Interviewer: The target is a thioredoxin-like fold domain-containing protein from Eubacteriales, possibly one domain of it: MKEILMMKLESCPYCHQALDMMEELKREQPEYKNIPVKMVNEDEDTELSESLDYWYVPTFYVDGKKLHEGVPTKEKIKKVFEGALKE

The starting binder is a nanobody: EVQLVESGGGLVQPGGSLTLSCAASGFTVSDYPMAWYRQAPGKKRELVAGIYEYGRLRYMDSVKGRFTISRDNAKNSVYLQMNSLRAEDTAVYYCATAIEIDGLFPEVWGQGTLVTVSS

In silico complex, binder last:
Amino acid sequence: MKEILMMKLESCPYCHQALDMMEELKREQPEYKNIPVKMVNEDEDTELSESLDYWYVPTFYVDGKKLHEGVPTKEKIKKVFEGALKE
Amino acid sequence: EVQLVESGGGLVQPGGSLTLSCAASGFTVSDYPMAWYRQAPGKKRELVAGIYEYGRLRYMDSVKGRFTISRDNAKNSVYLQMNSLRAEDTAVYYCATAIEIDGLFPEVWGQGTLVTVSS
């Protein structure tokens, strides 16, 4: 099981939508509750943000690999959770 | 066709100033994030400055207070004003953006403009 890194901003509506979708998915599939998620506001850790290759928030990384960037859907967020569970 | 063309690079003495320009075509610069990257020989490409969604600006720590990113919507261009230049600022500077196509964010890069800071 791998840690998810979520880059976000408090002023980002899609970031809030992604968080809501993550909570819905955790209720539907309790195994997602065990996946560690590190949430970082990009304006609070500029060194990390500058080291990553993304343009839009929210953006999700697992094991250094970008699995999602930009406008979320529940299906896309589910794939991020599934990516963290793989091998 | 989306294109970015950088200009304004050159040779400058330490402490000097340069203004880099990035002319965009095929999209409107105010609608998309725009960023300047640089790459020095033997180093990884690194973010220098960016204008992002929600009015967010980013600058790498070593250029804060010396470099300013801005845009001119009438000329559909983005600029990097570089002041108090140092030898460590020597690099090829690239203008870049990412434009959403079918849920993907392909990057568009210019060809780069060389800045050399040398005594």

Where do they meet?

Designer: Around Trp55 and Tyr56 in a target loop, numbering each chain sequentially rather than by an antibody scheme. All three binding loops, CDR1 to CDR3, gather at these rings, and CDR2 arginines pair with the target's Glu42. All structures and binding changes here come from computation, not measurement.

Interviewer: Each variant builds on the best design so far, the reference. What does Ala96Lys/Gly103Pro/Phe105Tyr/Glu107Asp do?

Designer: In CDR3, Ala96 and Glu107 contact target Trp55, Phe105 lies against target Tyr56 and Glu69, and Gly103 grazes target Lys76. Predicted binding is greatly reduced. No reliable pose emerges, though a long, charged lysine may fit badly beside the tryptophan.

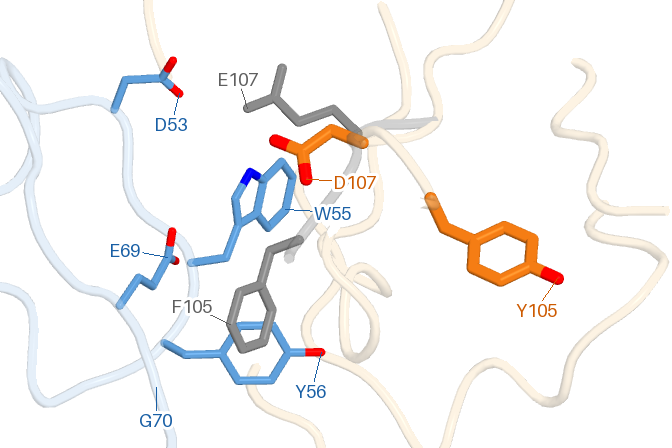
Phe105Tyr/Glu107Asp overlaid on the reference pose, with old side chains gray, new ones orange, and target residues, including Trp55, Tyr56 and Glu69, blue. Only one of the repeated predictions is pictured each time, with dashes for its possible hydrogen bonds; the text goes by what most predictions agree on, which may be fewer bonds.

Interviewer: And Pro33Trp/Ala96Val?

Designer: Both original residues touch target Trp55, and Pro33, in CDR1, also meets target Tyr56. This is a far poorer predicted binder. It has no dependable placement; I suspect the added bulk crowds the rings.

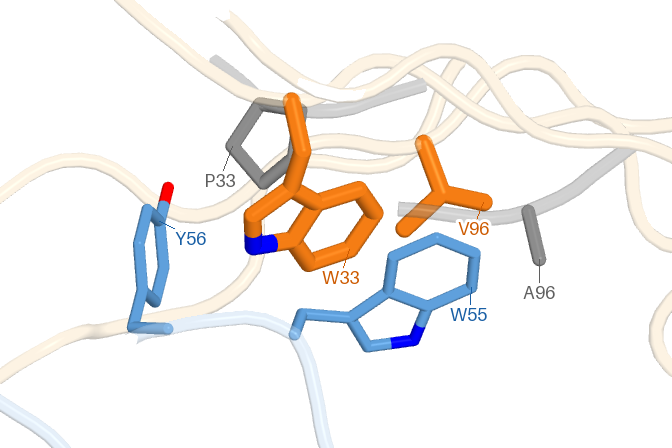
Pro33Trp/Ala96Val beside target Trp55 and Tyr56.

Interviewer: What about Tyr32Leu/Glu53Trp/Arg56Lys/Ile99Tyr?

Designer: The binder's Glu53 rests on target Tyr56, which Tyr32 and Ile99 only brush. Its Arg56 touches target Leu9 and forms a salt bridge with Glu42. The variant is inferior by the score, and its pose is too uncertain to show why.

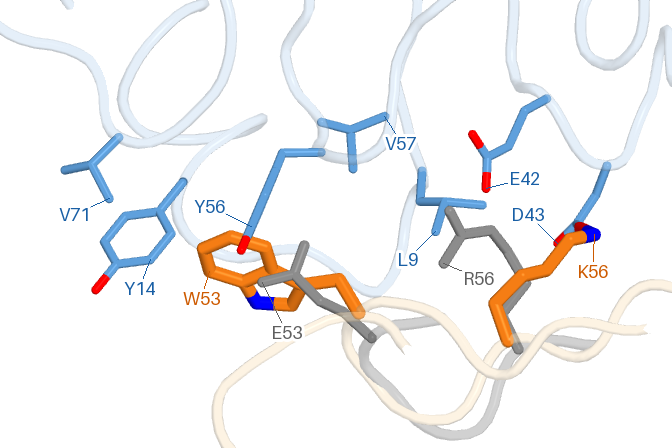
Arg56Lys/Glu53Trp with target Leu9, Glu42 and Tyr56.

Interviewer: How does Pro33Leu/Thr97Phe/Ala98Trp/Phe105His fare?

Designer: Binder Pro33, Ala98 and Phe105 line the target's aromatic pair, with Thr97 at the margin, and Ala98's backbone hydrogen-bonds to target Tyr56. The set is predicted to impair binding severely. No clear arrangement results, perhaps because three enlarged side chains leave the rings too little room.

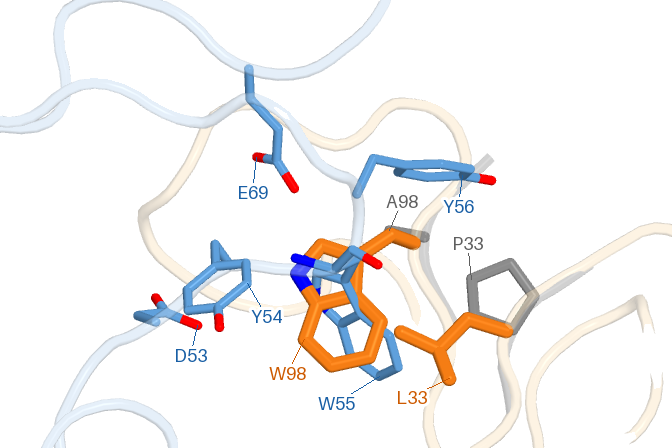
Pro33Leu/Ala98Trp overlaid on the reference pose near target Trp55 and Tyr56.

Interviewer: And Ala35Leu/Tyr54Ile/Arg58Asn/Phe105Val?

Designer: Binder Ala35 touches target Trp55, binder Tyr54 covers target Cys12 and Pro13, Arg58 bonds to target Glu42 and Ser49, and Phe105 meets target Tyr56 and Glu69. Predicted binding is sharply reduced, with no trustworthy pose. Losing arginine's charge and reach is one of several possible causes.

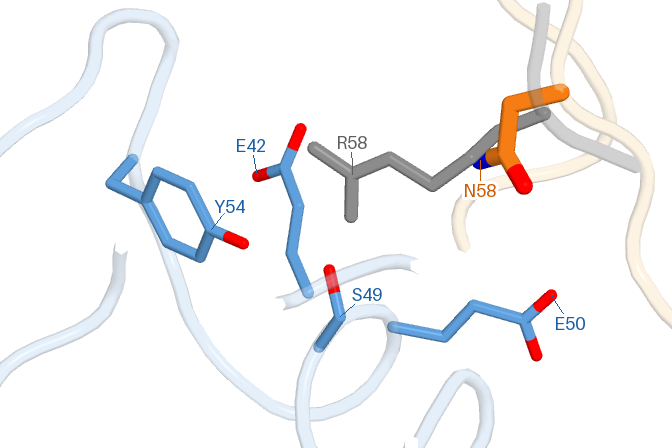
Arg58Asn overlaid on the reference pose near target Glu42, Ser49 and Glu50.

Interviewer: What happens with Pro33Ala/Glu53Gln?

Designer: Binder Pro33 sits against both target rings, and Glu53 against Tyr56 alone. This variant is far superior by the score and becomes the reference.

Ala33 keeps both contacts and adds a backbone hydrogen bond to target Tyr56. Gln53 still touches that ring and bonds to the backbone of target Val57. The pose shifts: binder Leu47 now meets target Trp55 while binder Tyr37 leaves it, and Arg56 reaches target Thr46 and Ser49. Alanine has the backbone NH that proline lacks, and glutamine can donate a hydrogen bond where glutamate cannot. Either could explain the gain.

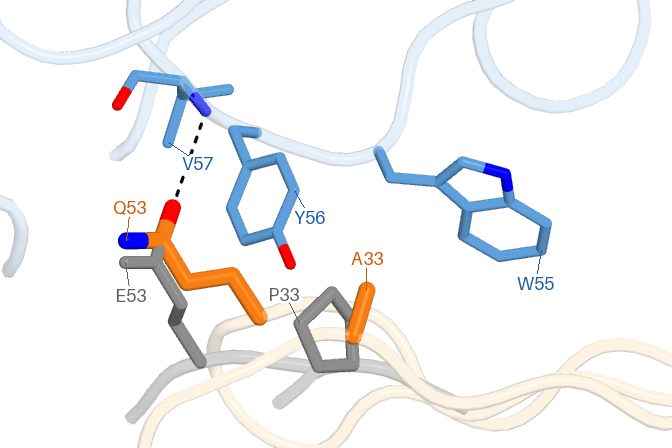
Pro33Ala/Glu53Gln with target Trp55, Tyr56 and Val57.

Interviewer: From there, what does Tyr32Thr/Gly50Pro/Tyr54Asp/Arg58Asn do?

Designer: Binder Tyr32 now leans on target Tyr56, Gly50 skims target Trp55, and Arg58 holds target Glu50. Binder Tyr54 covers the target's Leu9, Cys12 and Val57. The mutations are predicted to destabilize the complex greatly. The pose is unresolved, but aspartate seems ill suited to that nonpolar patch, and proline may distort the backbone.

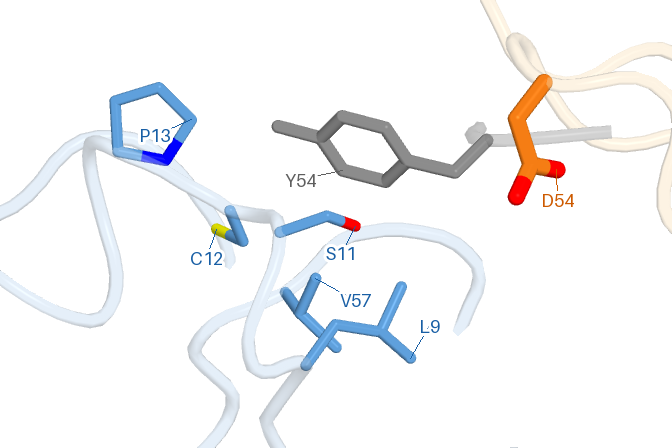
Tyr54Asp overlaid on the reference pose near target Leu9, Cys12 and Val57.

Interviewer: And Asp102Arg/Phe105Leu/Pro106Val/Glu107Trp?

Designer: Of these CDR3 residues, only Phe105 has steady partners in the reference, target Tyr56 and Glu69. Predicted binding is improved, and all four mutations carry forward.

Leu105 keeps those partners, Trp107 settles against target Trp55, and Arg102 and Val106 make no lasting contact. Binder Tyr37 gains a hydrogen bond to Trp55, and Gly103's backbone gains one to target Lys76, although Gln53 loses its bond to target Val57. Fuller enclosure of the target tryptophan is a plausible reason, but no variant isolates it.

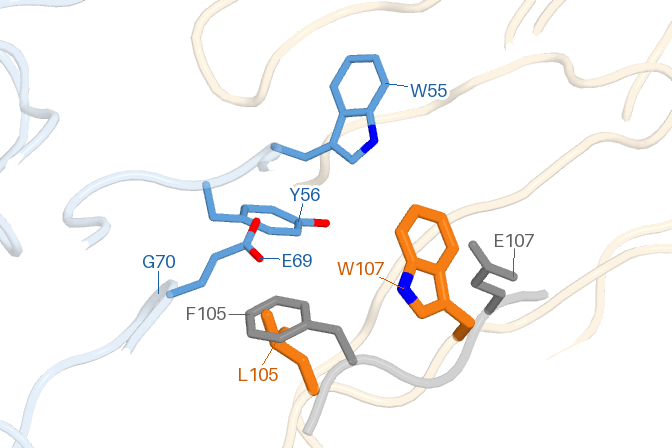
Phe105Leu/Glu107Trp with target Trp55, Tyr56 and Glu69.

Interviewer: What about Ala33Ile/Ile51Gly/Gln53Ile/Leu57Asn?

Designer: Binder Ala33 contacts both target rings and Gln53 just Tyr56, while Ile51 and Leu57 lightly touch target Trp55 and Glu50, respectively. The result is a much poorer predicted binder without a settled pose. A branched residue at 33 may crowd the rings, and glycine may loosen CDR2.

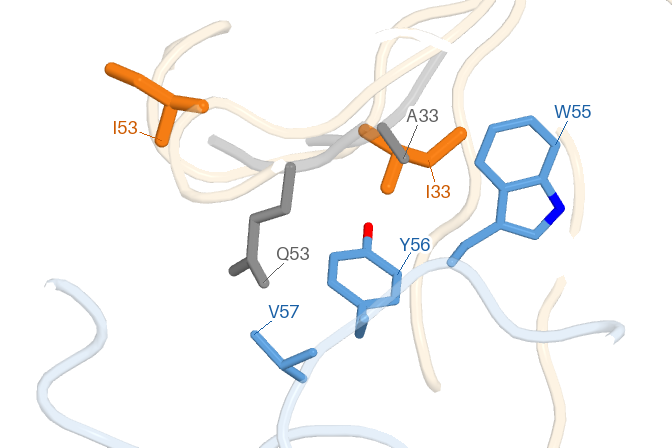
Ala33Ile/Gln53Ile beside target Trp55, Tyr56 and Val57.

Interviewer: And Ala33Trp/Ile51Phe/Arg56Lys/Leu57Tyr?

Designer: Three of those positions recur, joined by binder Arg56, which now pairs with target Glu42 and Glu50 and contacts Thr46 and Ser49. This variant is far inferior by the score and cannot be placed reliably. Tryptophan may be too large at 33, and lysine keeps arginine's charge but lacks its broad hydrogen-bonding head.

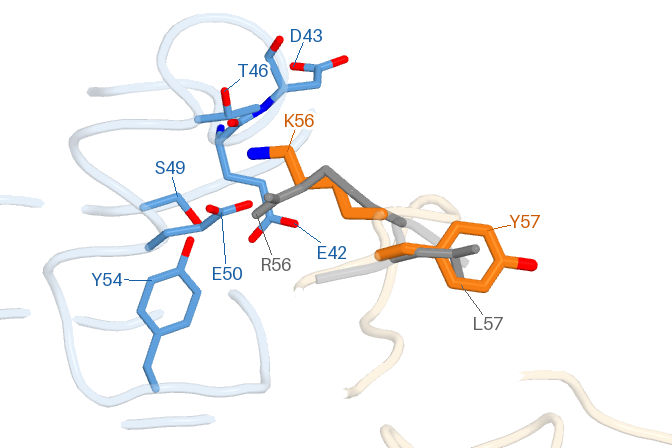
Arg56Lys/Leu57Tyr overlaid on the reference pose near target Glu42, Ser49 and Glu50.

Interviewer: How does Ala35Gly/Gln53His/Gly103Asn/Leu105Ile compare?

Designer: Binder Ala35 touches target Trp55, Gln53 and Leu105 touch target Tyr56, and Gly103 bonds to target Lys76. Predicted binding is heavily reduced. With the geometry uncertain, I can only suggest that the fit around the rings suffers or that CDR3 needs glycine's flexibility.

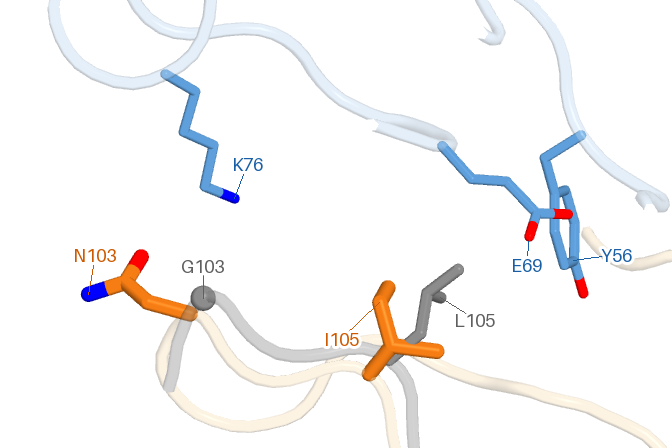
Leu105Ile/Gly103Asn overlaid on the reference pose near target Tyr56, Glu69 and Lys76.

Interviewer: What does Tyr52Leu/Gly103Arg do?

Designer: Tyr52, in CDR2, lies against target Trp55, and Gly103 has its backbone bond to target Lys76. The pair is predicted to impair binding strongly. The new leucine touches target Tyr54 and Trp55, but Arg103 only grazes target Thr73 and Lys76. Although Gln53 gains bonds to the target backbone, Tyr37 loses its bond to target Trp55 and Arg56 its bridge to target Glu42. The missing ring, or a positive charge near lysine, could be responsible.

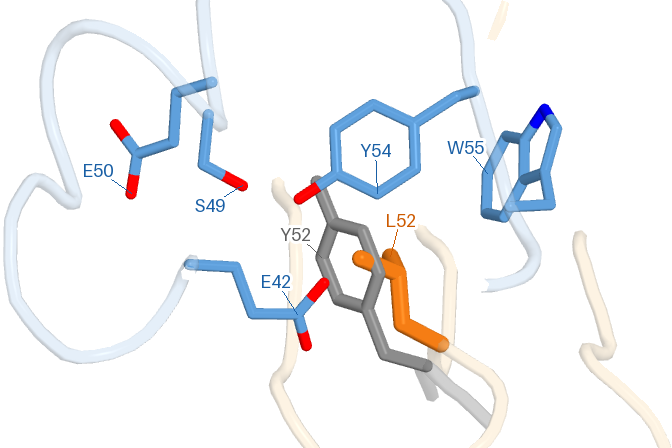
Tyr52Leu with target Tyr54 and Trp55.

Interviewer: And Tyr52Phe/Ala98Gly/Leu104Glu/Trp107Glu?

Designer: Binder Tyr52 and Trp107 rest on target Trp55, Ala98 bonds to target Tyr56, and Leu104 has no steady partner. By the score, this is much inferior. Phe52 and Gly98 preserve their contacts, and Glu107 hydrogen-bonds to Trp55. However, binder Leu47 leaves that ring, and Tyr37 trades its hydrogen bond for simple packing. Thinner nonpolar cover may outweigh the new bond.

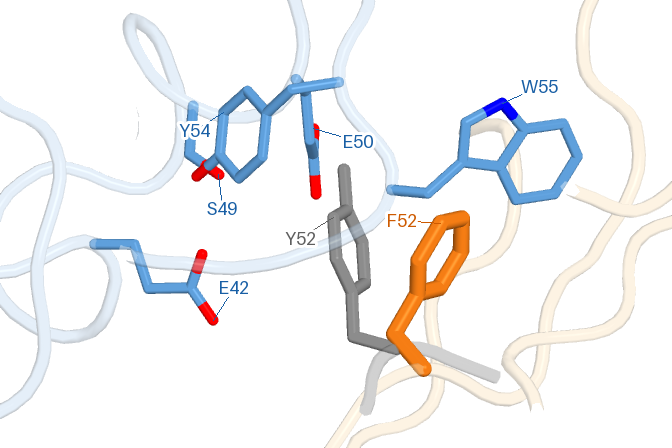
Tyr52Phe near target Ser49, Tyr54 and Trp55.

Interviewer: What about Ala35Gln/Tyr52Arg?

Designer: Both original residues contact target Trp55. Replacing them is predicted to destabilize the complex greatly. Yet both replacements still touch the ring, and Arg52 bonds to the target backbone at Ser49, Leu52 and Tyr54. Meanwhile, binder Tyr37 loses its bond to Trp55, and Arg56 gives up its bonds to target Glu42 and Ser49 while pairing with Asp43. Burying polar groups may cost more than their new bonds repay.

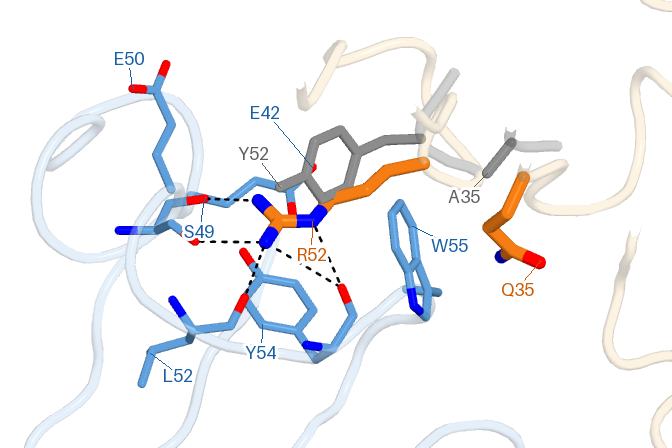
Tyr52Arg/Ala35Gln with target Ser49, Leu52, Tyr54 and Trp55.

Interviewer: And Tyr52Val/Arg56Gly/Glu100Ser/Leu105Ile?

Designer: Binder Tyr52 and Leu105 contact the target rings, Arg56 pairs with target Glu42 and Glu50, and Glu100 touches target Val71 and pairs with Lys76. This is a far poorer predicted binder. No convincing pose appears, possibly because salt bridges are removed from two loops at once.

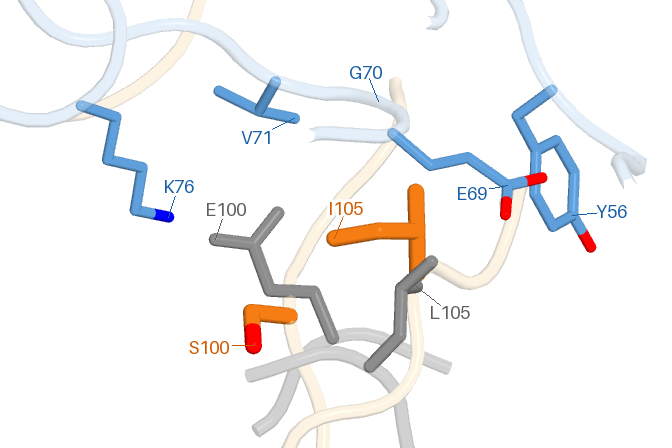
Leu105Ile/Glu100Ser with target Tyr56, Glu69, Val71 and Lys76.

Interviewer: How does Ala33Val/Tyr54Met fare?

Designer: Binder Ala33 meets both target rings, and binder Tyr54 covers target Leu9, Cys12 and Val57. Predicted binding is reduced. Val33 retains alanine's contacts, backbone bond included, whereas Met54 only brushes target Leu9 and Ser11. That suggests lost packing at 54, though valine's bulk may contribute.

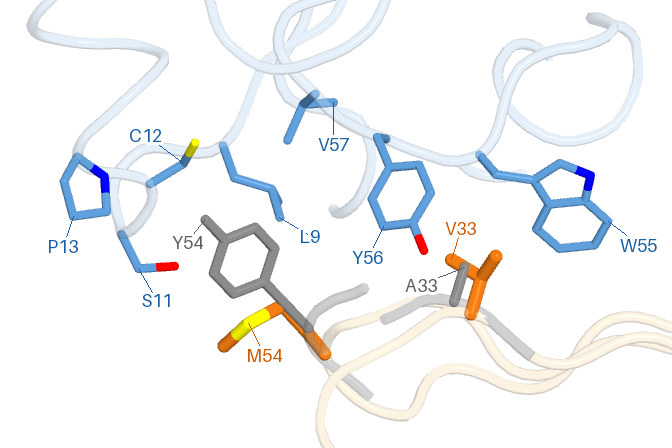
Ala33Val/Tyr54Met with target Leu9, Cys12, Trp55 and Tyr56.

Interviewer: And Gly50Leu/Gln53Leu/Leu57Val/Glu100Asp?

Designer: Binder Gly50 and Leu57 skim target Trp55 and Glu50, respectively, Gln53 touches target Tyr56, and Glu100 reaches target Val71 and Lys76. Predicted binding is greatly reduced, leaving the pose in doubt. Leucine may not fit where glycine sits, and aspartate may fall short of the lysine.

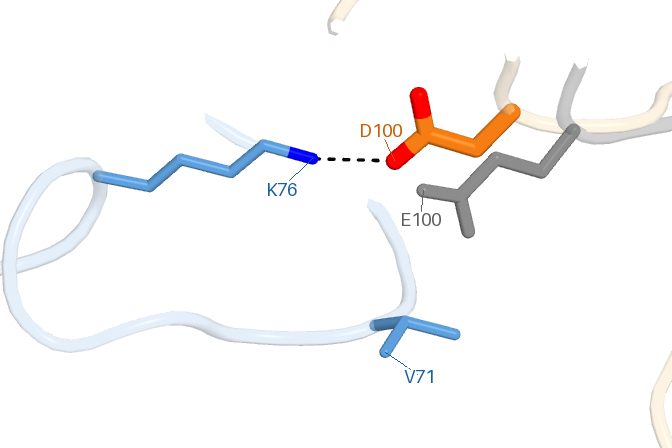
Glu100Asp beside target Val71 and Lys76.

Interviewer: Which design comes out best overall?

Designer: The one combining Pro33Ala/Glu53Gln with Asp102Arg/Phe105Leu/Pro106Val/Glu107Trp. It is a far better predicted binder than the start, with moderate confidence in its modelled interface: EVQLVESGGGLVQPGGSLTLSCAASGFTVSDYAMAWYRQAPGKKRELVAGIYQYGRLRYMDSVKGRFTISRDNAKNSVYLQMNSLRAEDTAVYYCATAIEIRGLLVWVWGQGTLVTVSS

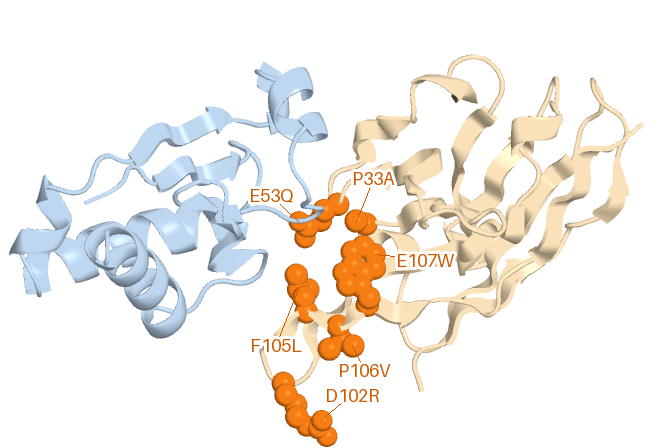
The final complex, with the target pale blue, the binder pale orange, and side chains that differ from the start as orange spheres.

Interviewer: So what does this target want from a binder?

Designer: The predictions favor a close fit around its Trp55 and Tyr56. On the binder, that means small residues at 33, 35, 50, 96 and 98, with backbone hydrogen bonds from 33 and 98. Aromatic Tyr52 and Trp107, nonpolar Leu47 and hydrogen-bonding Tyr37 surround the target tryptophan, while Gln53 and Leu105 meet the tyrosine.

Farther out, they favor binder Tyr54 on the target's nonpolar Leu9, Cys12 and Val57 patch, arginines at 56 and 58 toward its acidic helical residues, and Glu100 and Gly103 by its Lys76. They argue against crowding the rings, replacing binder Tyr52 or Tyr54, and shortening the charged side chains that reach the target. Because the mutations all come in groups, each single-position preference remains an inference.